# Designing a minibinder against a MIP18 family-like protein

The target is a MIP18 family-like domain-containing protein from Actinomycetes.

Target sequence: MTEEDQNAGTPERAAADGAQAPPQTEQDIKDAADVEEYLRDVIDPELGINVVDLGLVYDIFIDRSDGVKTAVINMTLTSPACPLTDMLEDQASVAVVNNGAADEVEINWVWIPPWGPHMITEEGREQLRALGFAV

Starting binder: GLEELVREFAKKYAEEFGIDFESALEFARRLRDKKIKGFEEAAREAIEHPQPFLELLRLYARQ

This is the structural model for those sequences.
């Protein structure tokens, strides 16, 4: 077994909770960036704010190991029983596949690192303030 | 009592979101006043862990 020891300073753990990236080509890195941009169309239906700006997307990579271009997305939520998971999976698949960033989408729901309010982007905070939240 | 819970929640909320306590307390009281089913349990969990804050924002938005 070969080790994958290249945590580029970000302490993200793809261990038990998330899928681990295979080596990424330059095109894969570019495709993953496109996927992230398209995920800004994936909206938390309760808050009306996209999942990227809520800090819910932990990692994105491309997996071609079965001959299919799959966008693999490690995402978090506060509860695995949350009724939003099916809806968010559908939105992500539409946003990524219909815009041509990948042939398929795989979402892995992860808990590490634990989500916290600091993960919300400034854009997300602006939108929350516009909705009347004290953030 | 419930008011003590609301104040502890507001203290944690202010700390985690980086806002002033008075603003967090006003918001926490609005959550209490909405009588959201499950608010007390979610608030107790949020005092210990930050993950429930997102669900609390969702509960507020639904109202």
């Amino acid at each position: 077994m070969t080790e994958e020891d290249q945590n580029a300073g970000t302490p993200e753990r793809a261990a038990a909770d998330g899928a681990q990236a295979p080596p990424q080509t330059e095109q894969d890195i570019k495709d993953a960036a496109d996927v992230e941009e398209y995920l800004r169309d994936v909206i938390d239906p309760e808050l009306g704010i996209n999942v990227v700006d809520l800090g819910l997307v932990y990692d994105i990579f491309i997996d071609r190991s079965d001959g299919v271009k799959t966008a693999v997305i490690n995402m978090t939520l506060t509860s695995p029983a949350c009724p939003l998971t099916d809806m968010l999976e559908d939105q992500a698949s539409v946003a990524v596949v219909n815009n041509g960033a990948a042939d398929e989408v795989e979402i892995n729901w992860v808990w590490i690192p634990p989500w916290g309010p600091h993960m919300i982007t400034e854009e997300g905070r602006e939108q929350l303030r516009a909705l009347g939240f004290a953030v | 009592g419930l008011e003590e819970l609301v104040r502890e929640f507001a203290k944690k909320y202010a700390e985690e979101f980086g806002i002033d306590f008075e603003s967090a307390l006003e918001f926490a009281r609005r959550l209490r006043d909405k009588k959201i089913k499950g608010f007390e349990e979610a608030a107790r969990e949020a005092i210990e862990h930050p993950q429930p804050f997102l669900e609390l924002l969702r509960l507020y938005a639904r109202q």

All structures and binding effects described here come from computation, and none has been measured.

## 1. Phe17Tyr + Ser23Leu

Phe17Tyr + Ser23Leu is predicted to bind far worse than the starting design, which remains the parent. Binder Phe17, in helix 1, rests against target Pro117 and Val135, while Ser23 in helix 2 just brushes target Ala134. The mutant cannot be placed reliably. A hydroxyl among nonpolar neighbors or extra bulk at position 23 could be responsible.

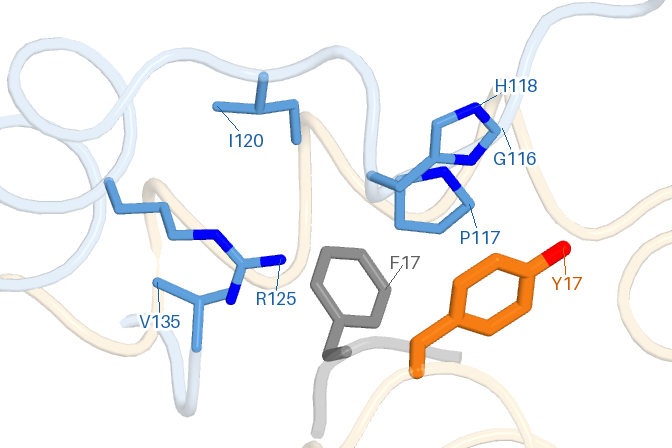
Phe17Tyr laid onto the parent's pose, with the old side chain gray, the new one orange, and target residues including Pro117, Arg125 and Val135 blue. The close-ups each come from a single predicted structure, whose polar contacts are dashed; a bond that most other predictions lack is treated as absent in the text.

## 2. Arg58Pro

Arg58Pro is predicted to destabilize the complex severely. In the parent, this helix 4 arginine forms a salt bridge with target Asp44 and lies against Glu46 and Leu47. Proline removes the charge and probably distorts the helix, and no dependable binding mode emerges.

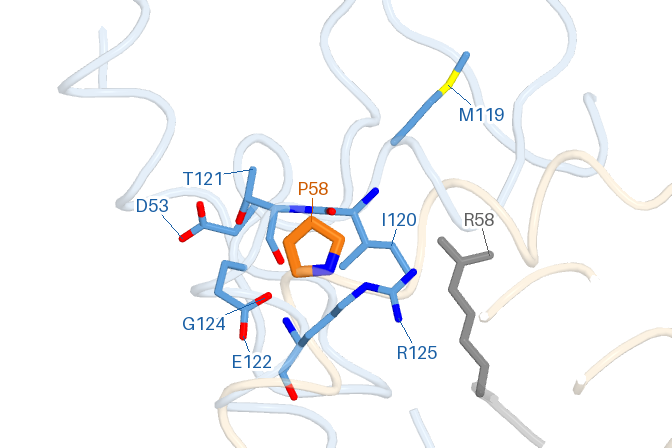
Arg58Pro overlaid on the parent's pose, with target Asp53, Met119 and Arg125 among the residues drawn.

## 3. Glu16Leu

The Glu16Leu mutant is predicted to bind worse. Either side chain at this helix 1 position meets target Pro117, but binder Phe53 loses its own contact with that proline. The branched leucine may disturb the fit nearby, despite offering more nonpolar surface.

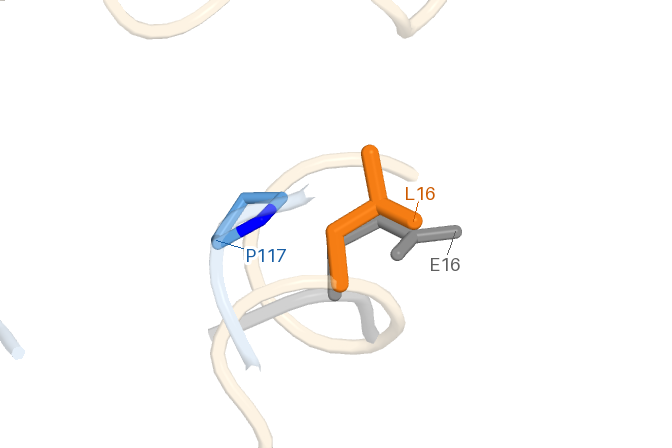
Glu16Leu beside target Pro117.

## 4. Phe53Gln + Leu54Trp

Together, Phe53Gln + Leu54Trp are predicted to destabilize the complex greatly. In the parent's helix 4, Phe53 covers target Pro117, and binder Leu54 fits against target Thr78 and Trp115. The mutant's placement is uncertain. Glutamine may be too polar for the first site, or tryptophan too large for the second.

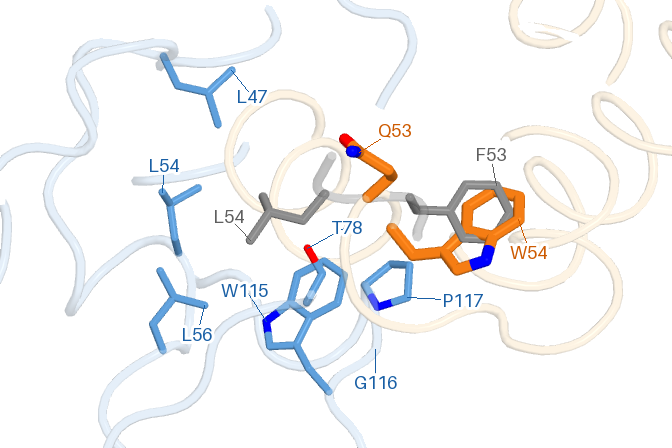
Phe53Gln + Leu54Trp superimposed on the parent's pose, near target Thr78, Trp115 and Pro117.

## 5. Ala61Pro + Arg62Leu

With Ala61Pro + Arg62Leu, the design is predicted to bind much worse. Near the end of helix 4, the parent's Ala61 grazes target Glu46, Leu47 and Phe133, and its Arg62 forms a salt bridge with target Glu46. Leucine cannot make that ion pair, and proline may fray the helix. Either could explain why no convincing complex is found.

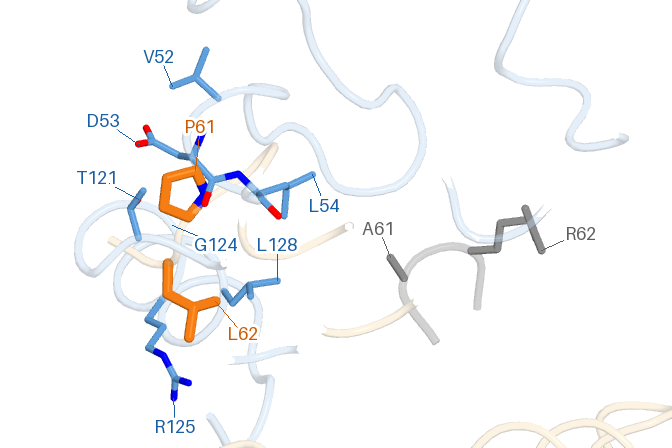
Ala61Pro + Arg62Leu laid onto the parent's pose, with target Asp53, Leu54, Arg125 and Leu128.

## 6. Glu16Ala

Glu16Ala is predicted to bind about as well as the parent and is not kept. Alanine still reaches target Pro117, so the glutamate's charge and length seem dispensable. This suggests that leucine's trouble here comes from its shape more than from the missing carboxylate.

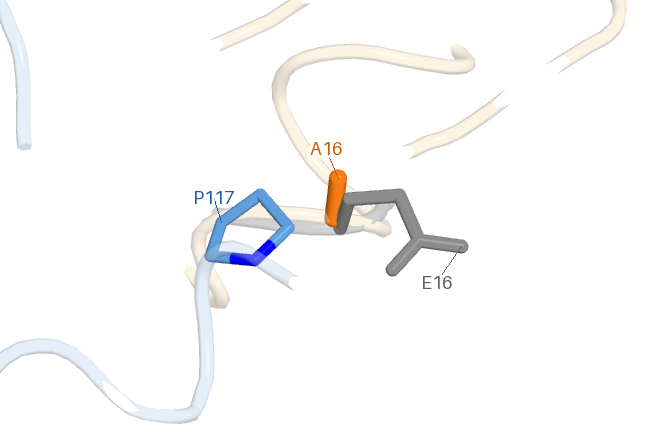
Glu16Ala next to target Pro117.

## 7. Phe17Leu + Leu57Tyr

Phe17Leu + Leu57Tyr is predicted to destabilize the complex sharply. Binder position 17 gives up the ring that meets target Pro117 and Val135. In helix 4, a larger, more polar tyrosine replaces the leucine lying against target Leu128 and Phe133. Underfilling one site and crowding the other are both plausible, but there is no trustworthy arrangement to inspect.

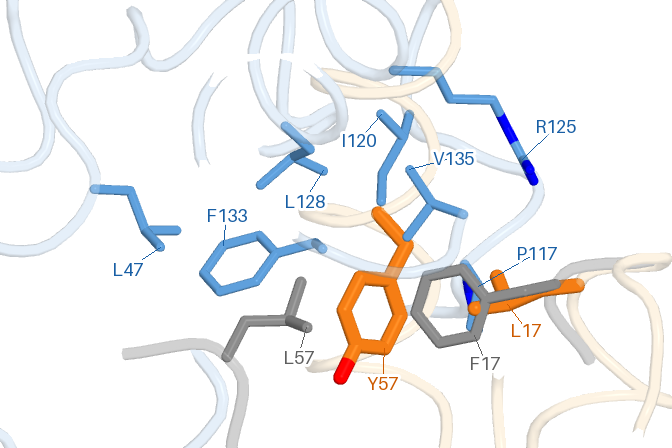
Phe17Leu + Leu57Tyr overlaid on the parent's pose, among target Pro117, Leu128, Phe133 and Val135.

## 8. Phe17Trp + Ile19Phe

The Phe17Trp + Ile19Phe mutant is predicted to bind far worse. The parent's Ile19, in the loop after helix 1, contacts target Ala134 and shares target Val135 with binder Phe17. Both replacements are hydrophobic, yet the mutant finds no well-defined position. Two enlarged neighbors may need more room than this patch offers.

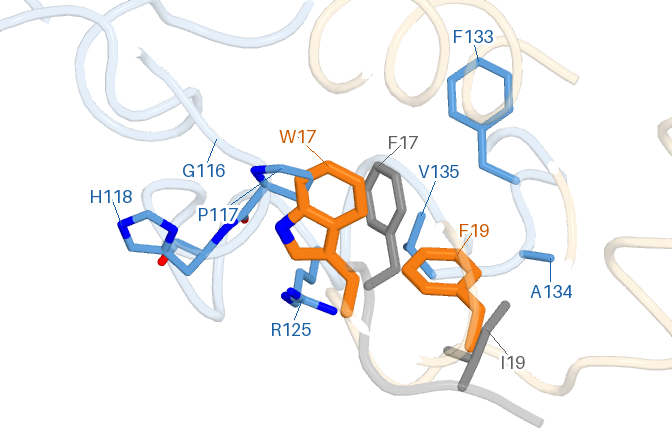
Phe17Trp + Ile19Phe set onto the parent's pose, near target Pro117, Ala134 and Val135.

## 9. Arg58Glu

Arg58Glu is predicted to destabilize the complex strongly. It puts a negative charge where the parent's arginine faces target Asp44 and Glu46, and the binder no longer docks reliably. Repulsion is a likely cause. Because glutamate suits helices, this result points to the side chain's chemistry more clearly than the proline mutant does.

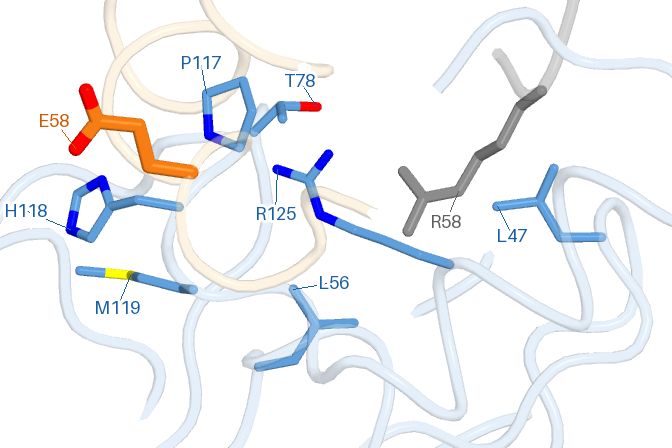
Arg58Glu superimposed on the parent's pose, with target Leu47, Leu56 and Thr78 among the residues shown.

## 10. Glu45Lys + Phe53Met

Glu45Lys + Phe53Met is predicted to bind better and becomes the parent. Binder Met53 keeps the contact with target Pro117, while position 45 in helix 3 has no lasting contact before or after. Elsewhere, binder Phe17 now reaches target Ile120, and binder Glu55 gains a hydrogen bond to target Thr78. Flexible methionine may let the surfaces settle closer, or lysine may favor this acidic target from a distance. Neither change can be credited alone.

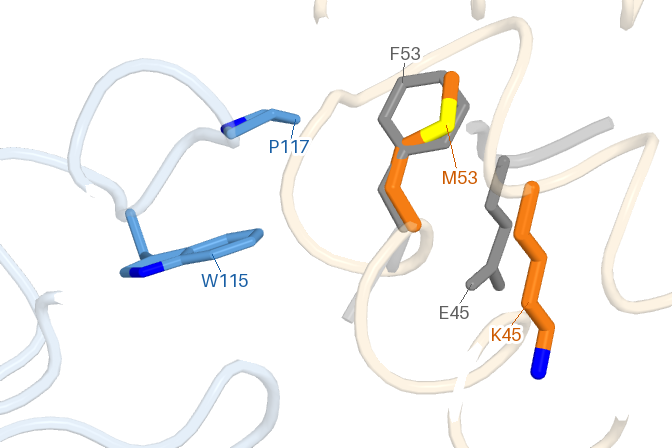
Glu45Lys + Phe53Met, shown with target Trp115 and Pro117.

## 11. His49Glu

His49Glu is predicted to leave binding essentially unchanged and is not carried forward. Neither residue at this binder loop position engages the target consistently, which fits the neutral result.

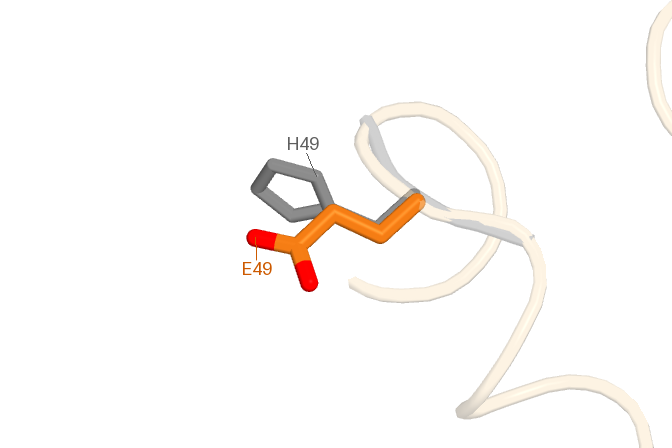
His49Glu, with no target residue near enough to draw.

## 12. Pro52His

Pro52His is predicted to stabilize the complex greatly, and this mutant becomes the parent. Binder Pro52, early in helix 4, has no persistent target contact, and histidine only skims target Thr78. The hydrogen bond from binder Glu55 to that threonine disappears. These contacts do not explain so large a gain. Removing proline may let the start of the helix adopt a more suitable shape.

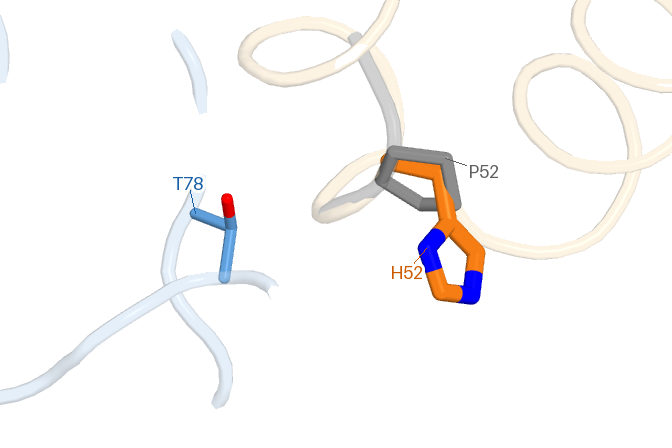
Pro52His near target Thr78.

## 13. Glu16Lys + Phe17Tyr

Glu16Lys + Phe17Tyr is predicted to bind far worse than the new parent. Both original residues touch target Pro117, and Phe17 also meets target Ile120 and Val135. The mutant's binding mode is unresolved. Tyr17 again accompanies a large loss, suggesting that its hydroxyl is unwelcome, though each time another change could contribute.

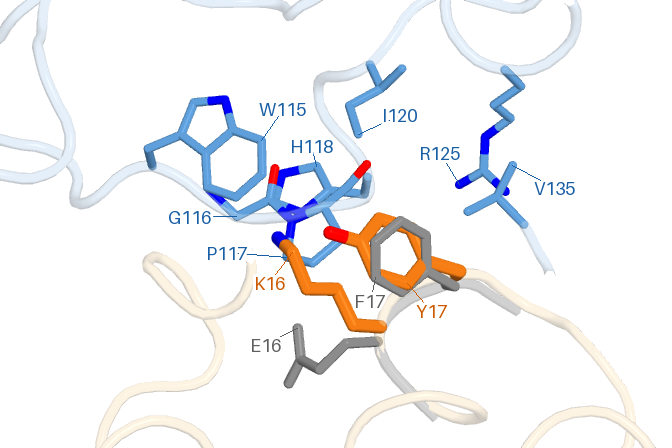
Glu16Lys + Phe17Tyr laid onto the parent's pose, near target Pro117, Ile120 and Val135.

## 14. Pro50Ala + Gln51Arg

The pair Pro50Ala + Gln51Arg is predicted to destabilize the complex severely. At the start of helix 4, the parent's Pro50 lightly touches target Trp115 and Pro117, and its Gln51 leans on that tryptophan. The mutant has no reliable orientation. Proline may help define where the helix begins, or arginine may fit poorly in glutamine's place.

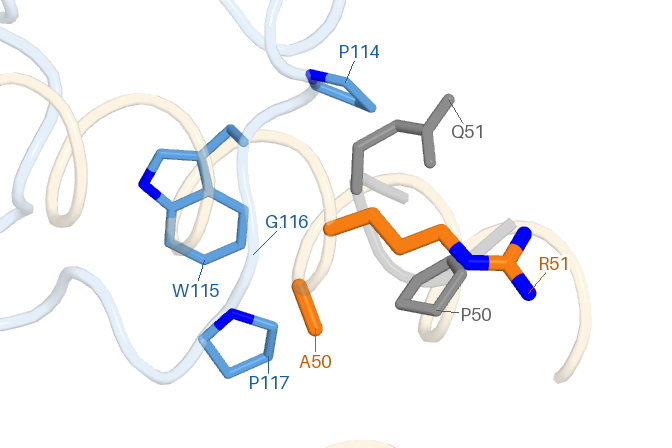
Pro50Ala + Gln51Arg overlaid on the parent's pose, beside target Pro114, Trp115, Gly116 and Pro117.

## 15. Tyr13Leu

Tyr13Leu is predicted to bind much worse. From helix 1, the parent's tyrosine lies against target Ala134 and hydrogen-bonds to its backbone. Leucine, shorter and without a hydroxyl, keeps neither interaction, and binder Ile19 also loses touch with Ala134. This single change suggests that Tyr13 holds the target's C-terminal stretch in place for neighboring binder residues.

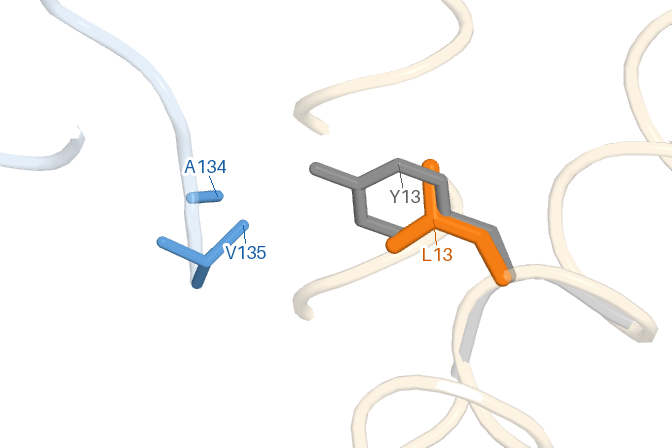
Tyr13Leu with target Ala134 and Val135.

## 16. Phe27Tyr + Glu55Trp

Phe27Tyr + Glu55Trp is predicted to destabilize the complex greatly. In binder helix 2, Tyr27 retains phenylalanine's contacts with target Phe133 and Ala134. In helix 4, Trp55 removes a negative charge near target Glu46 and makes only glancing contact with target Thr78. The contacts leave the loss unexplained, although burying a hydroxyl or exposing a bulky indole could be costly.

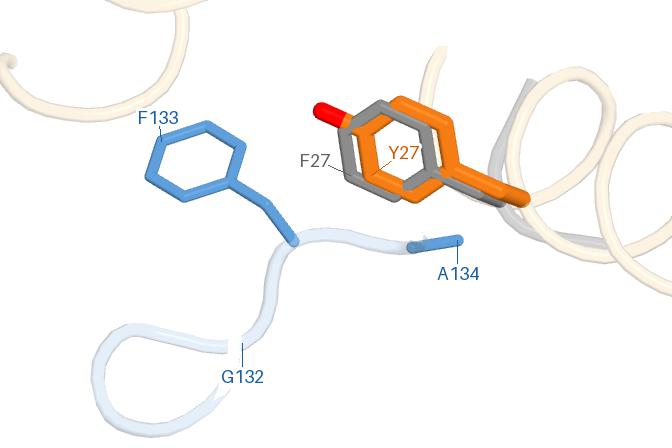
Phe27Tyr beside target Gly132, Phe133 and Ala134.

## 17. Ile19Met + Arg58Lys

The Ile19Met + Arg58Lys mutant is predicted to bind worse, so the parent stays. Binder Met19 keeps target Ala134 but loses Val135. Binder Lys58 preserves the parent's salt bridges to target Asp44 and Glu46 but lacks arginine's hydrogen bond to target Thr78. Binder Leu57 also parts from target Leu128. With charge conserved, shape or hydrogen bonding probably accounts for the loss, through either change or both.

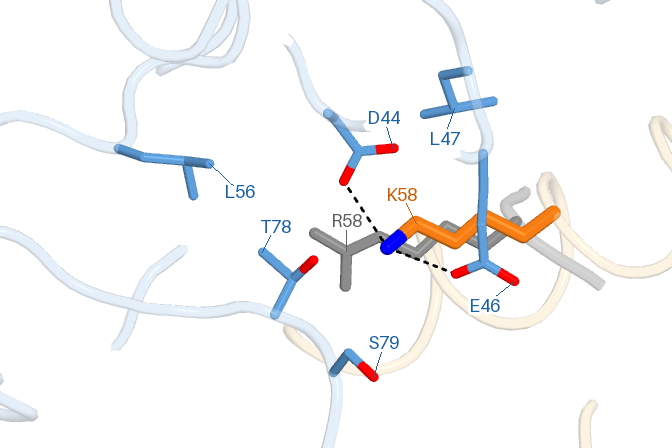
Arg58Lys among target Asp44, Glu46, Leu47 and Thr78.

## The resulting design

The best design carries Glu45Lys + Pro52His + Phe53Met and is predicted to bind far better than the start, with a confidently modelled interface.

Final binder: GLEELVREFAKKYAEEFGIDFESALEFARRLRDKKIKGFEEAARKAIEHPQHMLELLRLYARQ

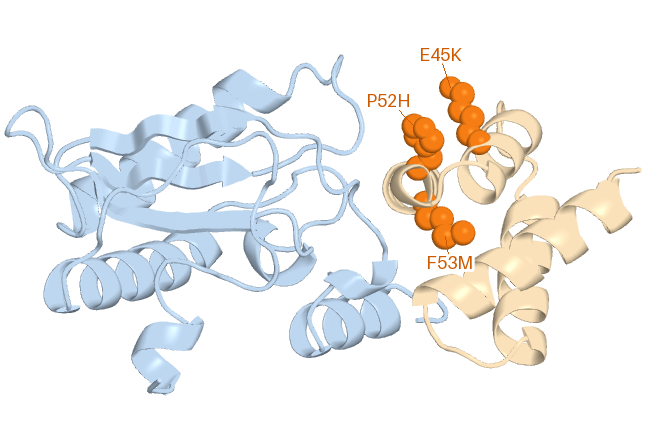
The whole final complex, with the target pale blue, the binder pale orange and the side chains that differ from the start as orange spheres.

## What this target wants

The predictions favor a closely fitted hydrophobic surface around the target's C-terminal stretch. Binder Phe17, Ile19, Phe27, Leu57 and Tyr60 together cover target Phe133 through Val135, while binder Tyr13 and Arg30 hydrogen-bond to the backbone of target Ala134 and Gly132, respectively. Of these, Tyr13, with its long reach and hydroxyl, has the most direct support.

At target Asp44 and Glu46, they favor positive side chains: binder Arg58 pairs with both acids and hydrogen-bonds to target Thr78, and binder Arg62 adds a salt bridge to Glu46. Around target Trp115 and Pro117, the preferred binder combination is Gln51, Met53 and Leu54, with glutamate or alanine at position 16. Histidine is strongly favored over proline at binder position 52, despite making little contact.

The predictions argue against an acid or proline at binder position 58 and leucine at 13 or 16. Bulkier or more polar residues at the hydrophobic contacts also look unfavorable, as do proline at 61 and replacement of Pro50 and Gln51, though that evidence comes only from paired changes.